Reading a binding surface on a phage-type head-tail adaptor protein through a series of antibody edits

The target is a head-tail adaptor protein from Pandoraea, possibly only one domain of it; proteins of this family help join the head of a tailed phage to its tail. The antibody covers a surface built from helices, strands and the loops between them. One part offers small nonpolar side chains, a tryptophan and an acidic residue. Another, mostly strand, sets arginines beside exposed aromatic rings. A binder here must therefore satisfy both charge and greasy surface. The structures, and the verdicts on whether an edit helps, hurts or leaves binding unchanged, are all computed, not measured. Whether any of these designs really binds is unknown.

The binder is an antibody Fv with a heavy chain (HC) and a light chain (LC). Residues are numbered sequentially along each chain as shown.

Target sequence: MEAIVSPAQQRVIDASITGLRSPSDRAVARGWPRAKQVAEFICRQKALAAFDGKLKGVDRVFLGTDDPNSLSLIRSDKLVGTGQARYDGGWRTFSFECLMDPKTAKVTKFLIAMQAVPSV

Starting design: VH: EVQLVESGAEVKKPGSSVKVSCMASGGGVLFYVNSWVRQAPGQGLEWMGGIFRFWDDENYAQKFQGRVTITADASTSTVYMELSSLRSEDTAVYYCARSKIKGYNWWAPQRLDVWGQGTTVTVSS VL: QSALTQPASLSGSPGQSITISCSGSSSDVGSLSAVSWYQQHPGKAPKLIIYDNSKRPSGVSDRLSGSKSGTTASLTISGLQAEDEADYYCSSGGPNVPGVFGGGTKLTVL

The starting design is the first incumbent, the design each new one is compared with. Most of its modelled contacts come from HC. Its LC contributes chiefly P95, which rests against target W91.

The first design combines HC W55Y with LC P95G. W55, in CDR-H2, lies against target R44, R60, V61 and F62, while LC P95, in CDR-L3, covers part of target W91. The design outperforms the incumbent in silico, so both edits are kept. Y55 still meets R44 and F62, and adds a hydrogen bond to target E40 and a backbone hydrogen bond to R60. Neighboring F54 now reaches E40 and F41, while G95 has little left to offer W91. Tyrosine probably suits this mixed patch because it is both aromatic and polar, though the pair was not separated.

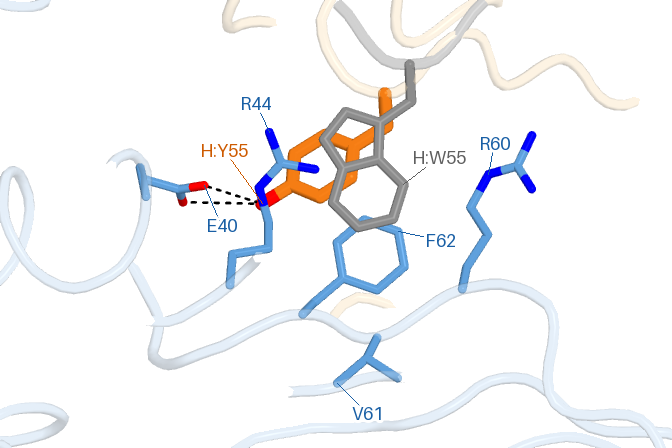
HC W55Y beside target E40, R44, R60, V61 and F62, with the old side chain gray, the new one orange and the target's residues blue. Here and below, any dashes link polar atoms that lie close in one sampled model; a bond that most other predictions lack is treated as absent in the text.

The next design carries HC D56Q + K102R + N105Y. D56, in CDR-H2, makes a backbone hydrogen bond to target R60. In CDR-H3, K102 lies against target D66, and N105 lightly meets Q84 and W91. Together the edits are predicted to be damaging, and the incumbent stays. Q56 loses the hydrogen bond, R102 makes only slight contact with D66, and Y105 finds no stable partner. The lost contacts fit the result, but no single edit can be blamed. R102 also shows that keeping a positive charge does not guarantee keeping a good contact with an acid.

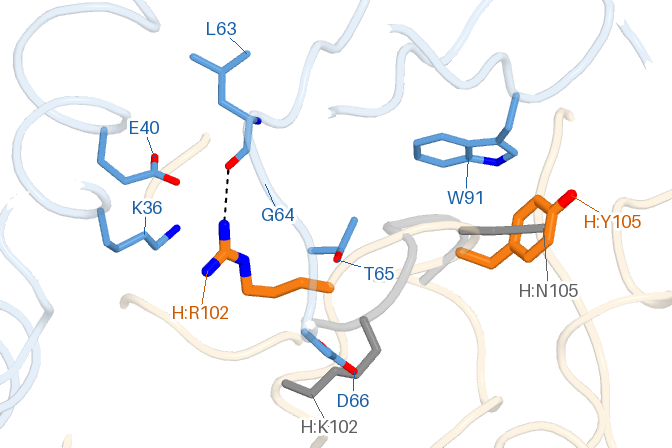
HC K102R and N105Y near target K36, E40, L63, G64, T65, D66 and W91.

HC G28S + D57E comes next. G28, in CDR-H1, lightly touches target S24 and D25. D57, in CDR-H2, forms salt bridges with target R60 and R86. This design underperforms the incumbent by a wide margin in silico and is set aside. The model gives no trustworthy placement for either new residue, so the contacts cannot explain the drop. Glutamate keeps the negative charge of aspartate, which leaves loss of charge out of the explanation.

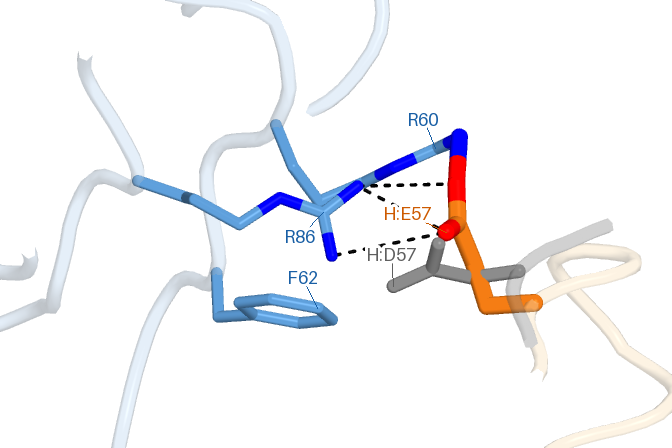
HC D57E facing target R60, F62 and R86.

HC V29T + W107Q changes one residue in CDR-H1 and one in CDR-H3. V29 gives a backbone hydrogen bond to target D25, and W107 stacks its bulk on target W91. The pair is predicted to be tolerated, level with the incumbent, which is retained. T29 keeps the bond to D25, as might be expected of a contact made by the backbone. Q107 makes only light contact with W91, so in this setting the loss of an aromatic side chain carries no clear predicted cost.

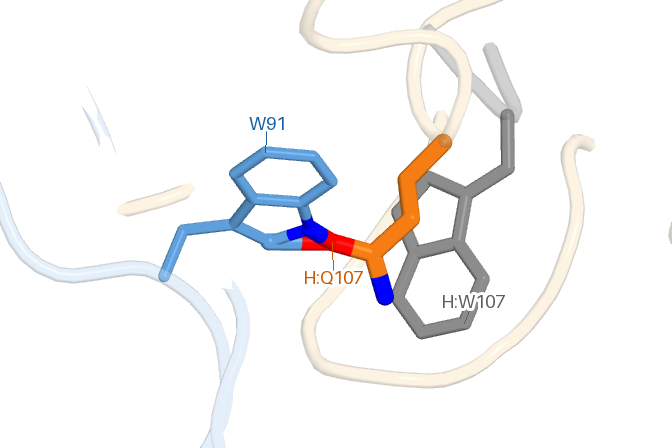
HC W107Q beside target W91.

HC F31R is paired with LC L32Q. F31, in CDR-H1, spreads over target L20, D25, V28, A29 and W32; LC L32, in CDR-L1, has no steady contact with the target. The combination is predicted to be severely damaging, and the incumbent holds. Neither replacement is placed reliably, so no new contacts can be read. A likely reason is that a charged arginine is poorly suited to a largely nonpolar patch.

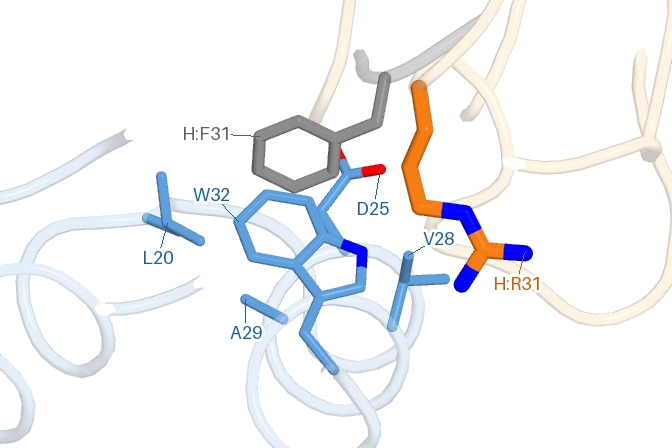
HC F31R, laid onto the earlier design's pose, with target L20, D25, V28, A29 and W32.

HC K102S + W106P alters two CDR-H3 positions. K102 lies against target D66, and W106 covers target F62 and W91. The design outperforms the incumbent in silico, and S102 and P106 are carried forward. S102 hydrogen-bonds to target W32, whereas P106 has no steady contact. Elsewhere, N105 moves against F62, the backbones of G103 and A74 bond to target K36 and S22, and F54 gives up F41. The new polar contacts may outweigh the lost tryptophan surface, but the two edits are not separated.

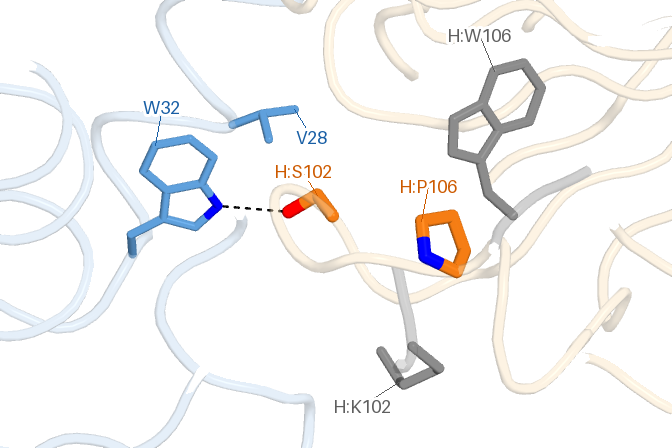
HC K102S and W106P with target V28 and W32, the old binder laid onto the new pose.

HC N105G + P106F + A108Q also falls within CDR-H3. N105 meets target F62 and W91 and hydrogen-bonds to Q84; P106 is without a steady partner; A108 grazes Q84. The edits are predicted to be tolerated, with no clear change, so the incumbent remains. G105 keeps only a light touch on F62, F106 now covers Q84, and Q108 contacts nothing steadily. The new phenylalanine contact may offset what N105 gives up.

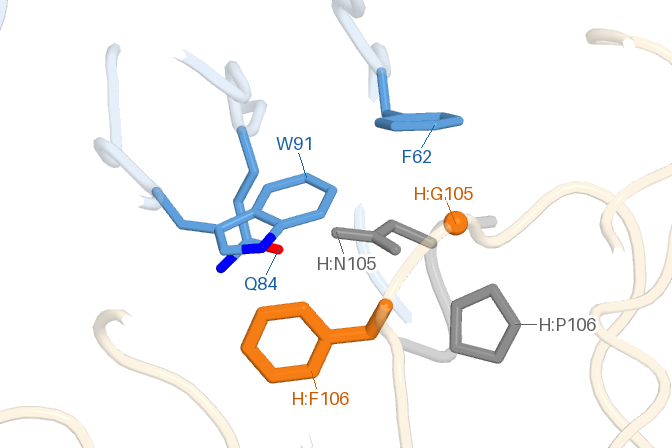
HC N105G and P106F near target F62, Q84 and W91.

HC L30R + G103V follows. L30, in CDR-H1, lies on target D25 and also gives it a backbone hydrogen bond; G103, in CDR-H3, makes a backbone hydrogen bond to target K36. The design underperforms in silico, and the incumbent stays. Yet R30 forms a salt bridge with D25 and reaches L20, V103 keeps its bond to K36, and P106 gains F62. The one listed loss is Y55's backbone bond to R60. These contacts do not clearly explain the decline, and they warn against assuming that an added salt bridge must help.

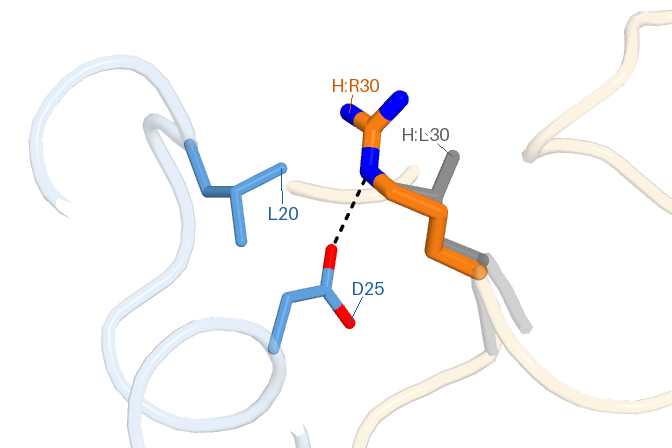
HC L30R beside target L20 and D25.

HC I101S + Y104G + A108L makes three further CDR-H3 edits. I101 lightly touches target D66, Y104 lies across K36, G64, T65 and D66, and A108 grazes Q84. Together they are predicted to be advantageous, and all three join the incumbent. S101 has no steady contact and G104 only light ones, while L108 settles on target W91. P106 now meets F62 and Y55 hydrogen-bonds to R44, but the bond from A74 to S22 and the salt bridge from R111 to D66 disappear. Nonpolar leucine is a natural partner for W91, which may contribute to the gain.

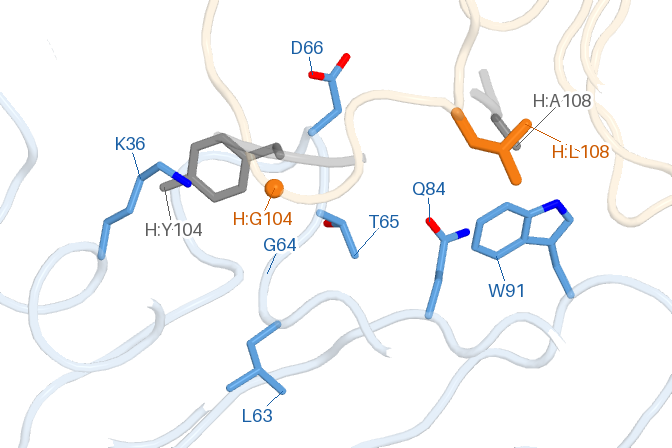
HC Y104G and A108L near target K36, L63, G64, T65, D66, Q84 and W91.

HC W107T + L108E changes neighbors in CDR-H3. W107 covers target F62 and W91, and L108 also rests on W91. The pair is predicted to be highly damaging, and the incumbent is unchanged. T107 keeps W91 and gains a hydrogen bond to Q84, but loses F62; E108 leaves W91 and brings its negative charge near target D66. Lost nonpolar contact and repulsion between like charges could both matter, and the design cannot divide the blame.

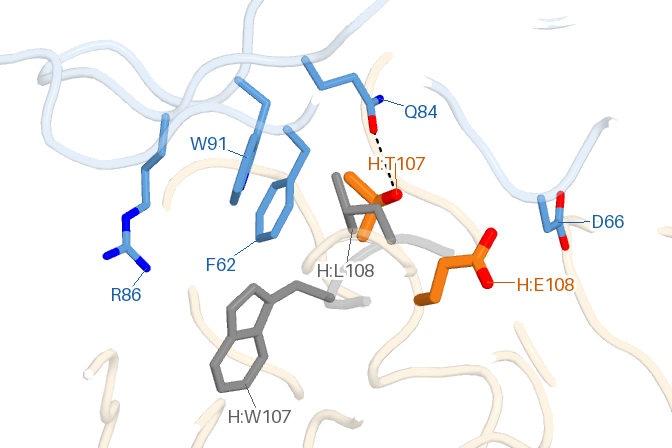
HC W107T and L108E with target F62, D66, Q84, R86 and W91.

HC L30Y + F31L is joined by LC N96K. L30 touches and backbone-bonds target D25, F31 covers L20, D25, V28, A29 and W32, and LC N96, in CDR-L3, grazes Y87, D88 and G90. The set is predicted to be tolerated, about equal to the incumbent, which is kept. Y30 retains the backbone bond, L31 retains all five of F31's partners, and LC K96 adds a salt bridge to D88 and contact with R86. Leucine is still nonpolar, which probably helps it stand in for phenylalanine.

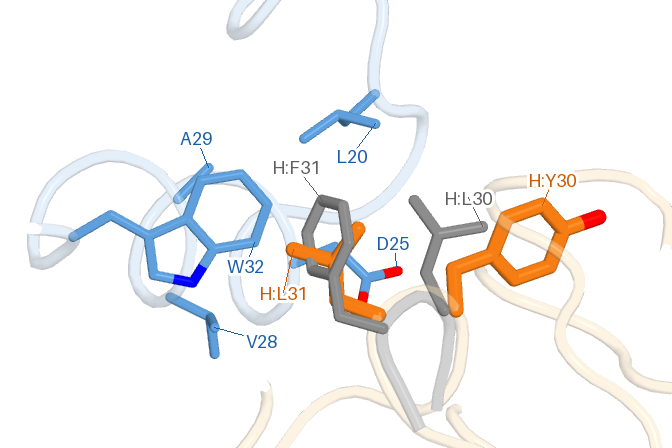
HC L30Y and F31L with target L20, D25, V28, A29 and W32.

HC D57E + N59D + S102Y revisits the charged patch. D57 makes salt bridges with target R60 and R86, N59, also in CDR-H2, grazes R86, and S102 hydrogen-bonds to W32. The design is predicted to perform on a par with the incumbent, which stays. E57 keeps R60 but not R86, D59 forms salt bridges with both, and Y102 swaps the W32 bond for a light touch on D66. Negative charge still faces both arginines, a plausible reason for the tolerance.

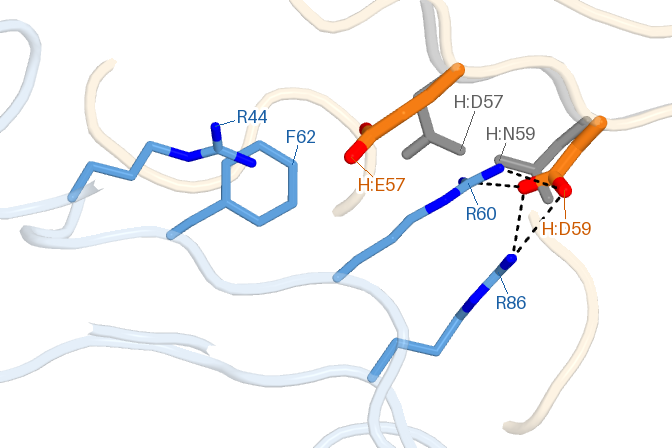
HC D57E and N59D facing target R44, R60, F62 and R86.

HC Y32F + D57S is combined with LC G94I. Y32, in CDR-H1, grazes target V28; D57 again bridges R60 and R86; LC G94, in CDR-L3, has no steady target contact. The design underperforms the incumbent in silico and is not adopted. F32 sits more firmly on V28, S57 still touches R60 but makes no salt bridge, and LC I94 remains without a partner. N59 gains a hydrogen bond to R86. Losing the negative charge opposite two arginines is the likeliest reason, though the edits came together.

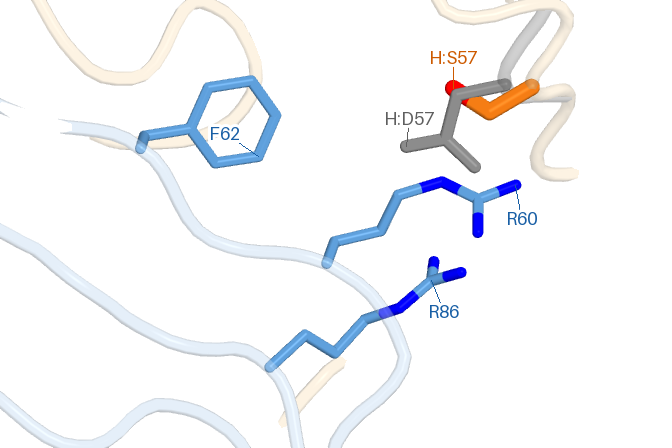
HC D57S beside target R60, F62 and R86.

HC F31I is paired with LC Y51N. F31 covers target L20, D25, V28, A29 and W32, while LC Y51, a framework residue, has no steady target contact. The pair is predicted to be damaging, and the incumbent stands. I31 keeps only V28, although F54 moves onto L20; LC N51 still contacts nothing steadily. The smaller side chain's narrower coverage probably matters, since being nonpolar is evidently not enough.

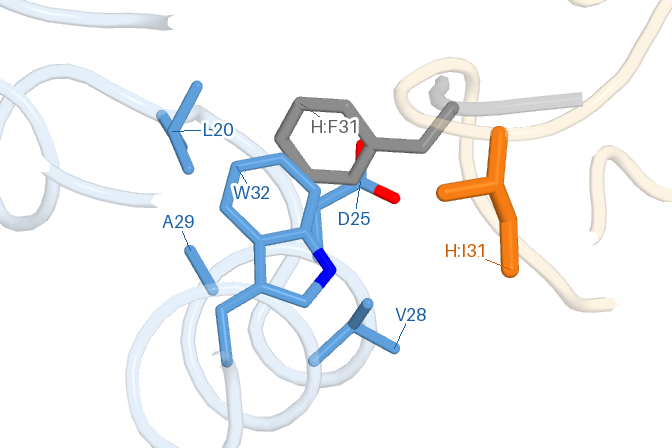
HC F31I with target L20, D25, V28, A29 and W32.

The best design is thus the starting antibody with HC W55Y + I101S + K102S + Y104G + W106P + A108L and LC P95G. It is predicted to be far better than the start.

Final design: VH: EVQLVESGAEVKKPGSSVKVSCMASGGGVLFYVNSWVRQAPGQGLEWMGGIFRFYDDENYAQKFQGRVTITADASTSTVYMELSSLRSEDTAVYYCARSKSSGGNPWLPQRLDVWGQGTTVTVSS VL: QSALTQPASLSGSPGQSITISCSGSSSDVGSLSAVSWYQQHPGKAPKLIIYDNSKRPSGVSDRLSGSKSGTTASLTISGLQAEDEADYYCSSGGGNVPGVFGGGTKLTVL

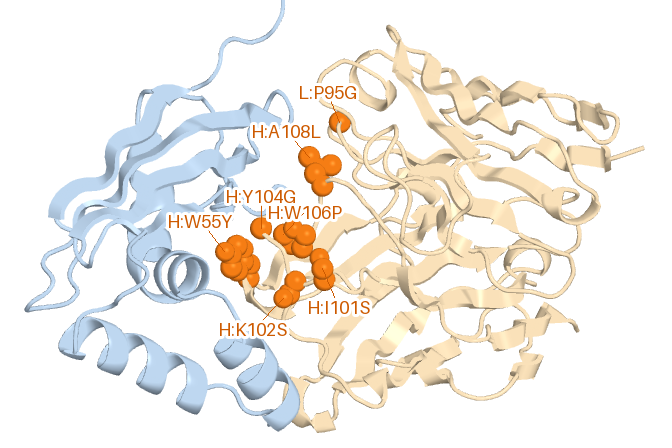
The whole final complex, with the target pale blue, the binder pale orange and the side chains that differ from the start shown as orange spheres.

What this target wants, so far as the predictions show, begins with a broad nonpolar side chain at HC 31. Phenylalanine covers the patch from L20 to W32, and leucine is tolerated alongside other edits. Isoleucine and arginine both appear in designs that fare worse, arginine's by far. HC 29 and 30 serve target D25 through their backbones, so their side chains seem more open to change, but the L30R design shows that extra charge there need not pay.

At HC 57, the predictions favor an acid facing target R60 and R86. Glutamate appears in both a poor design and a tolerated one, the latter with a second acid at 59, so its own effect is unsettled. Tyrosine at HC 55 suits the nearby mix of E40, R44 and F62.

In CDR-H3, the favored design uses a small polar serine at 102 to meet W32, and nonpolar side chains at 106 to 108 to meet F62 and W91. W107 is not proven essential: glutamine was tolerated there in an earlier background. Glutamate at 108, close to D66, is best avoided, although its partner edit shares the doubt. The gain that came with Y104G, despite lost contacts, is a reminder that more contacts do not always mean a better prediction.